User: The target is the calponin-homology domain of Macaca fascicularis transgelin-3.

Target sequence: ADLENKLVDWIILQCAEDIEHPPPGRAHFQKWLMDGTVLCKLINSLYPPGQEPIPKISESKMAFKQMEQISQFLKAAETYGVRTTDIFQTVDLWEGKDMAAVQRTLMALGSVA

Starting minibinder: PPSRVFRRYRQIAQEFVRRLKGLGMSEEELREELRGAFEYFIRESGGRDDEDAIRRFVRWAEAFVAHREAEAERRRQQ

Modelled complex:
Amino acid sequence: ADLENKLVDWIILQCAEDIEHPPPGRAHFQKWLMDGTVLCKLINSLYPPGQEPIPKISESKMAFKQMEQISQFLKAAETYGVRTTDIFQTVDLWEGKDMAAVQRTLMALGSVA
Amino acid sequence: PPSRVFRRYRQIAQEFVRRLKGLGMSEEELREELRGAFEYFIRESGGRDDEDAIRRFVRWAEAFVAHREAEAERRRQQ
Repeated sequence: ADLENKLVDWIILQCAEDIEHPPPGRAHFQKWLMDGTVLCKLINSLYPPGQEPIPKISESKMAFKQMEQISQFLKAAETYGVRTTDIFQTVDLWEGKDMAAVQRTLMALGSVA
Repeated sequence: PPSRVFRRYRQIAQEFVRRLKGLGMSEEELREELRGAFEYFIRESGGRDDEDAIRRFVRWAEAFVAHREAEAERRRQQ
């Protein structure tokens, strides 16, 4: 819970955006990240303007497009410097199967940022 | 085209389409979701283990349909 809250705070601060806080709790954290838009904004914010790894961020309610967008984030995070062993699988987030793995990836990204 | 894998997909997708009642979505929407997800899992496997990719797709599809059934039921009760 404390780590989850710190990750939320960091992401919002890093994005310097009108990204809204999710309500507290694991289920809301998953839903907040699930379509991939927050994650893609996060990784783009770590690159110089004009060099963003994800040129188009879409808000889609189609589940397979959300999974594809999460996958784009994961590939960009690995390229940025997150070790493969710290990269979660798309279904860990989309299905909520392993939110600890999701947190691990985000911690690793913050540490190399 | 890899017709054996695609034929497996069509059989699986048809079984999910038969469960369409209660999902709150059109057949076109369901087929688009299933096709997109299937192609995603095949790509992620890199073509190295089609049986595993199909198993992952089926598990995902069951979770997706279950989520949509629950969502549709909640709307009917509001």

All structures and binding changes here are computational predictions, not observations.

Binder G36, in helix 2, grazes target F64. Would G36K hurt the binder's grip?

Model: Yes, it is predicted to weaken binding sharply. The mutant has no reliable bound pose, perhaps because lysine needs room that glycine does not. The starting sequence remains the working design.

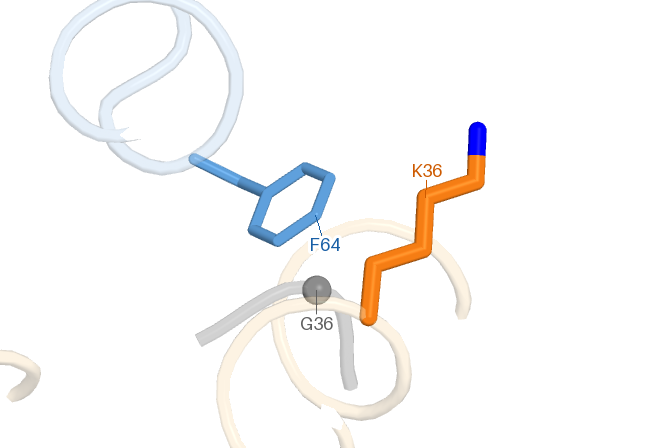
G36K beside target F64, with the old residue gray, the new one orange and the target blue. In every panel, a dashed line is a polar contact in that particular model; some don't hold up in repeat predictions, and the text doesn't count them.

User: Binder A37 lightly brushes target F64 and M67. What would you expect from A37S?

Model: Probably weaker binding, so alanine stays. Serine makes the same faint contacts, but its hydroxyl may be poorly suited to these nonpolar neighbors.

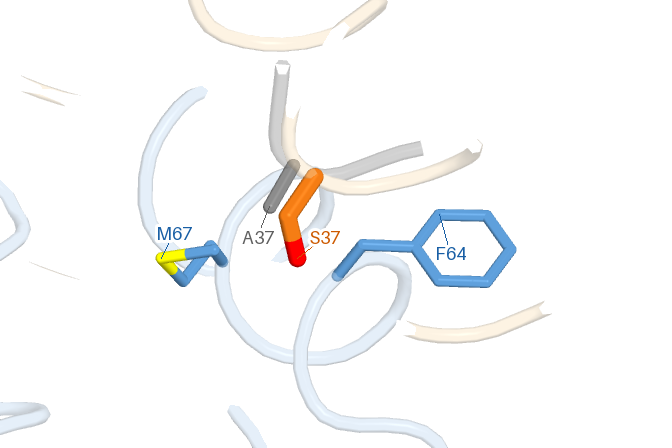
A37S with target F64 and M67.

User: Binder Y40 rests against target M67, E68 and S71 and hydrogen-bonds to T90. How does Y40F change affinity?

Model: It probably raises it, and F40 joins the working design. The ring keeps those contacts and now packs against T90. The hydroxyl's hydrogen bond may not have repaid the cost of shedding water.

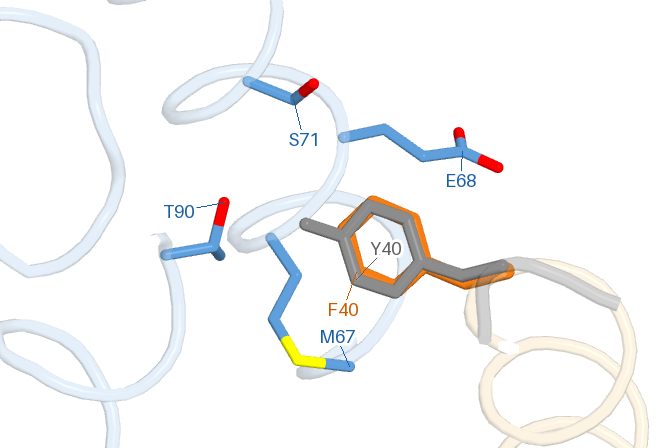
Y40F with target M67, E68, S71 and T90.

User: Binder E32 touches target M62 and F64, while E33 touches M62 and A63 and hydrogen-bonds to the backbone of A63 and F64. Should E32W+E33F+G36W+F40Q go into affinity maturation?

Model: No, predicted binding falls steeply, and no convincing pose emerges. Crowding and the loss of E33's hydrogen bonds or F40's ring could all contribute.

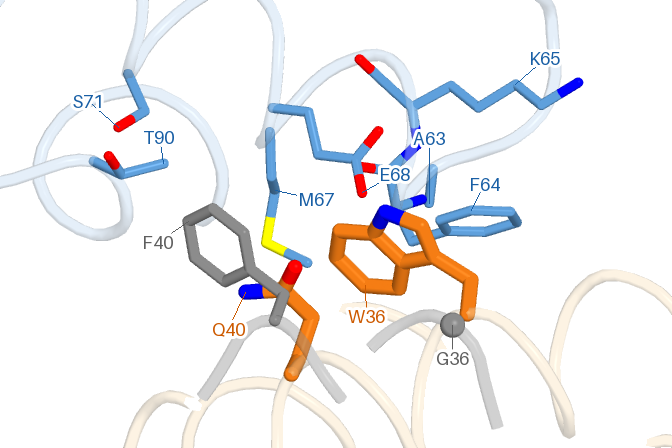
F40Q and G36W, laid onto the earlier pose, near target F64, M67, E68 and T90.

User: Binder F41 lies against target M67 and V91, and R43 forms a salt bridge with target E68. Identify the impact of E33D+G36E+F41K+R43W.

Model: Computed binding strength drops greatly, leaving no dependable pose. The mutant puts charge beside nonpolar residues and removes the salt bridge, though no single swap can be blamed.

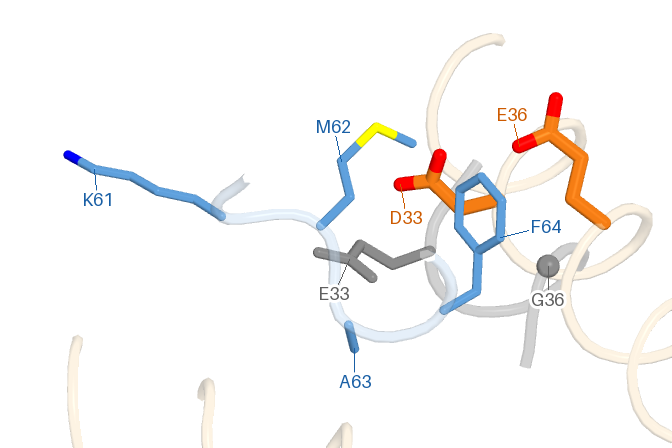
E33D and G36E near target M62, A63 and F64.

User: Is A37F, at the alanine brushing target F64 and M67, likely to make the binder stickier?

Model: No, likely far less sticky, with no trustworthy pose. A ring suits these neighbors chemically but probably cannot fit. Together with A37S, this suggests a tight space.

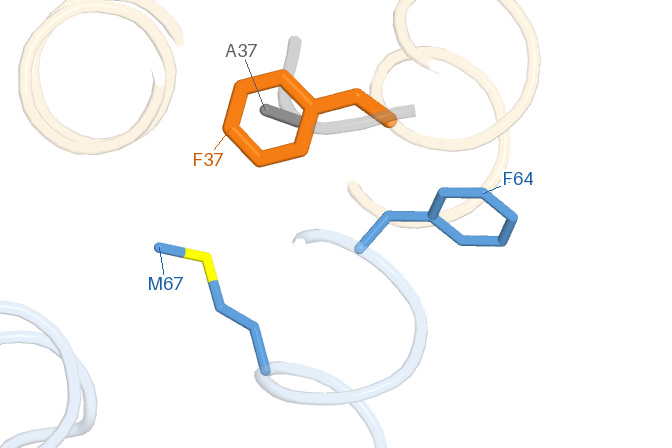
A37F with target F64 and M67.

User: The binder's own A63, in helix 3, sits against target E95. Would A63S hurt its grip?

Model: No, binding is predicted to improve, so the working design takes S63. Serine still contacts E95. A small polar group may suit that charged neighbor better, although no new hydrogen bond appears.

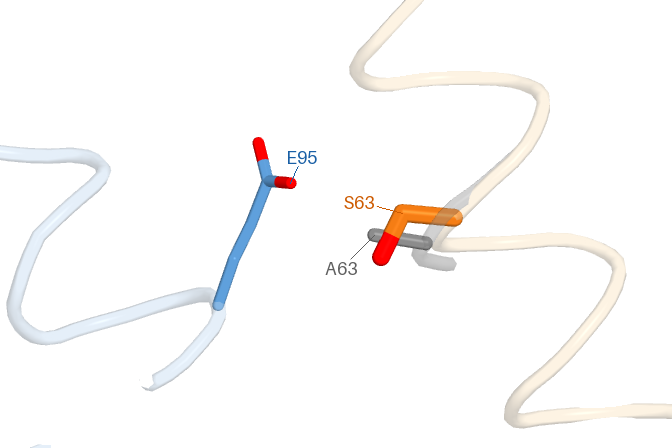
Binder A63S with target E95.

User: Binder E44 hydrogen-bonds to target S71, and R59 sits near target K97. With E32 and E33 against the target's M62 region, what would you expect from E32Q+E33Q+E44A+R59E?

Model: Probably much weaker binding. Q32 loses target F64, and Q33 keeps its backbone bond to target A63 but not to F64. A44 loses S71, E59 only skims target E95 and K97, and binder F41 leaves target M67. These losses plausibly outweigh any relief of charge repulsion.

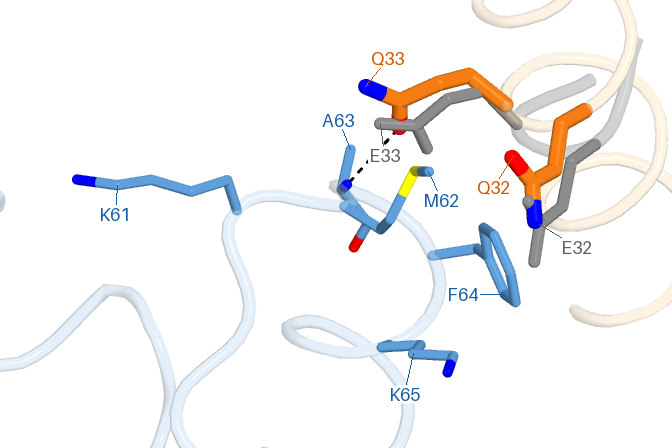
E33Q and E32Q near target M62, A63 and F64.

User: How does E33D alone, at the glutamate bonded to the backbone of target A63 and F64, change affinity?

Model: It probably lowers it, so E33 stays. Aspartate keeps the same contacts, and binder W60 even gains one with target A63. The contacts don't explain the loss, though a shorter side chain might strain to reach.

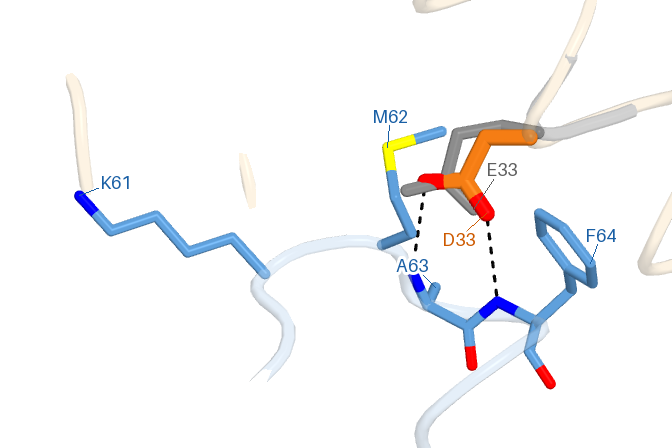
E33D with target M62, A63 and F64.

User: Binder F6 and E28 make no lasting target contact, while E33 bonds to the target backbone and S63 touches target E95. Should F6W+E28A+E33N+S63R go into affinity maturation?

Model: No, it seems to undermine predicted binding badly, and the pose becomes uncertain. Losing E33's carboxylate or enlarging S63 could be responsible, but neither is isolated here.

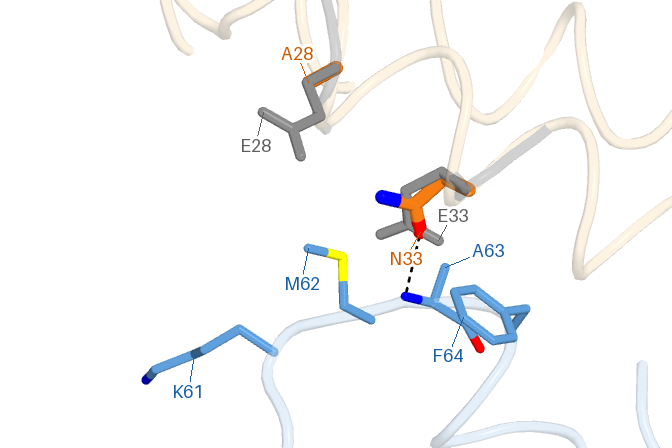
E33N and E28A, shown with target M62, A63 and F64.

User: Binder Q14 and V17 in helix 1 and H67 in helix 3 have no steady target contact, and A37 brushes target F64 and M67. Identify the impact of Q14E+V17L+A37G+H67R.

Model: Predicted binding strength increases, and all four swaps enter the working design. R67 lies against target W94 and hydrogen-bonds to its backbone. G37 grazes only target F64, while E14 and L17 make no steady contact. Binder F64 gains target W94, and binder W60 gains target A63 but loses E95. Arginine's reach is a plausible cause, but the credit belongs to the set.

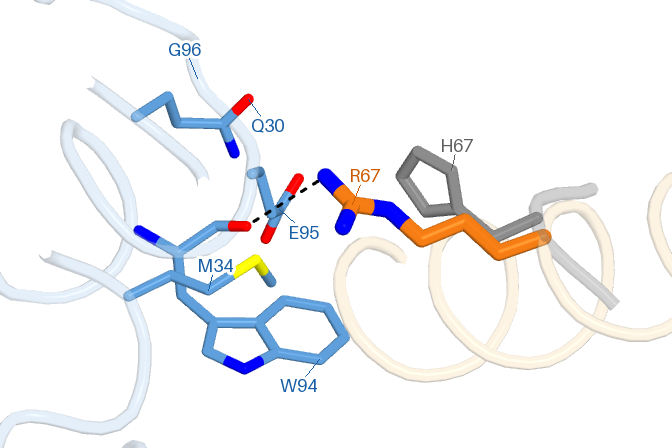
H67R near target W94, E95 and G96.

User: Binder E29 only just reaches target M62. Is E29D likely to make the binder stickier?

Model: No, likely less sticky, so E29 stays. D29 packs against M62, but binder F64 loses target W94. A gain at one end of the interface may cost a better contact at the other.

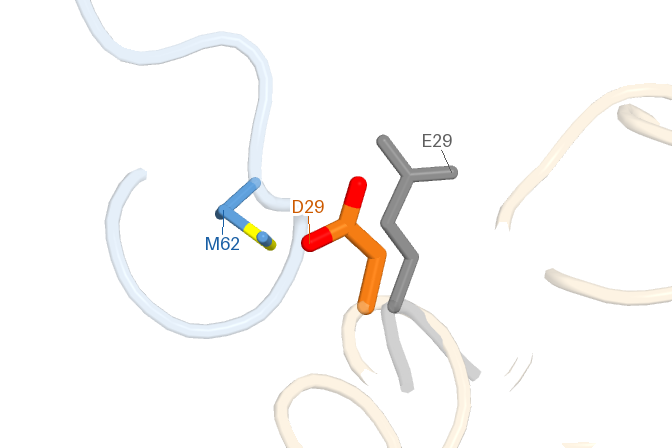
E29D with target M62.

User: Binder E33 bonds to the target backbone, G36 grazes target F64, R43 pairs with target E68, and R59 neighbors target K97. Would E33H+G36R+R43K+R59H hurt the grip?

Model: Yes, predicted binding weakens drastically, with no credible pose. Replacing E33 and enlarging G36 are the likeliest culprits, since other swaps at each position are harmful alone.

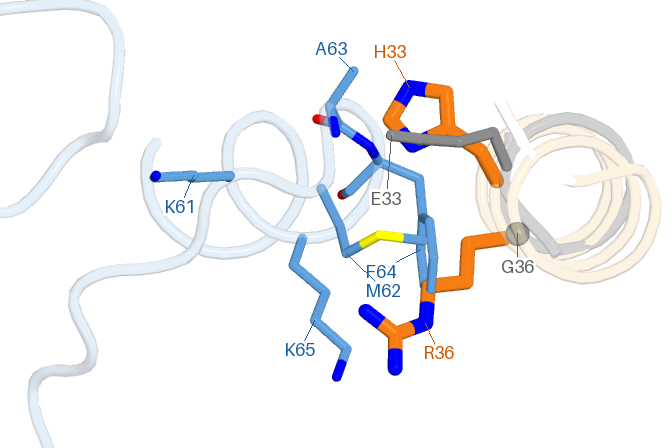
E33H and G36R, laid onto the earlier pose, near target M62, A63 and F64.

User: What would you expect from E33P, at the residue that touches target M62 and bonds to the backbone just beyond it?

Model: Probably far weaker binding. No pose is well supported. Proline's side chain cannot make those hydrogen bonds, and it may also kink helix 2.

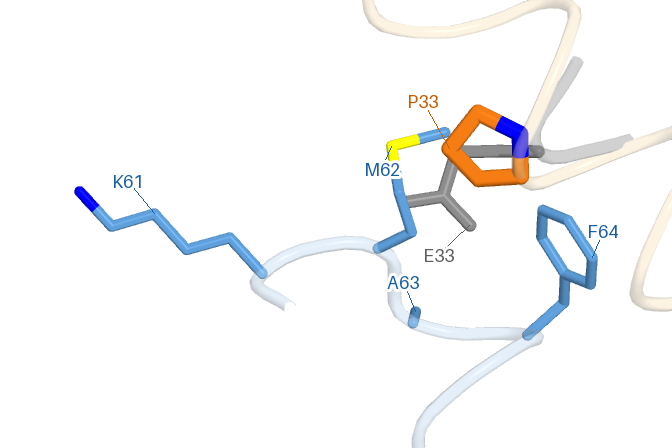
E33P, laid onto the earlier pose, near target M62, A63 and F64.

User: Binder R59 puts a positive charge near target K97. How does R59H alone change affinity?

Model: It probably leaves it about unchanged, and the working design keeps R59. Histidine makes only glancing contact with target E95 and K97, which suggests the repulsion costs little.

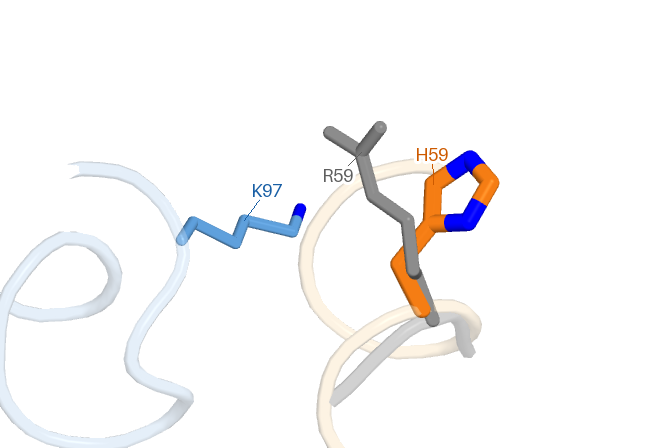
R59H with target K97.

User: Binder E32 and E33 meet the target's M62 region, E44 bonds to target S71, and R59 neighbors target K97. Should E32D+E33H+E44I+R59N go into affinity maturation?

Model: No, computed binding suffers severely, and the mutant has no reliable pose. Disturbing polar contacts at both ends of helix 2's binding face may be the cause, but the swaps' effects cannot be separated.

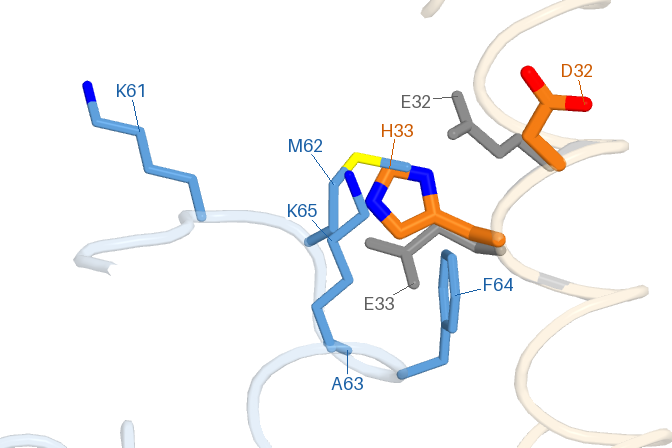
E33H and E32D, laid onto the earlier pose, near target M62, A63 and F64.

User: Which design is best overall, and what does this target want?

Model: The best carries Q14E+V17L+A37G+Y40F+A63S+H67R. It has a confidently modelled interface and is predicted to bind far better than the start.

Final sequence: PPSRVFRRYRQIAEEFLRRLKGLGMSEEELREELRGGFEFFIRESGGRDDEDAIRRFVRWAESFVARREAEAERRRQQ

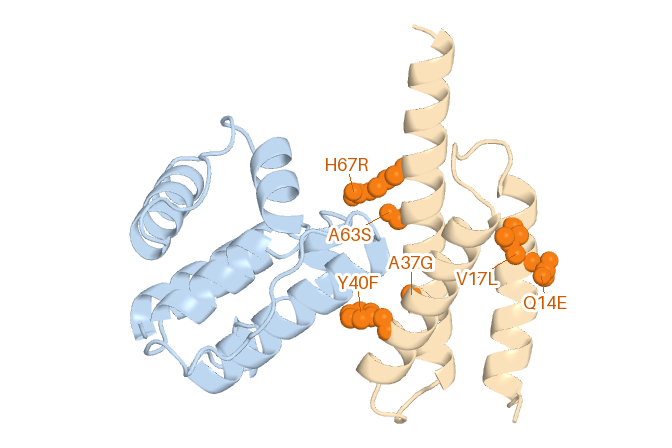
The final complex, with the target pale blue, the binder pale orange and the changed side chains as orange spheres.

The predictions favor an aromatic core, with binder F40, F41 and W60 around target M67, and binder W60 and F64 against target W94. At binder position 40, phenylalanine beats tyrosine. They also favor glutamate at binder 33 to meet the backbone of target A63 and F64, and serine at binder 63 beside target E95.

Binder E32 against target M62, R43 paired with target E68, E44 bonded to target S71 and R67 on target W94 look worth keeping, though none is tested alone. Binder 59 tolerates histidine.

Above all, the predictions favor very little bulk near target F64: glycine at binder 36, and glycine or alanine at 37. They disfavor large side chains at either position, serine at 37, shortening E29 or E33, and proline at 33.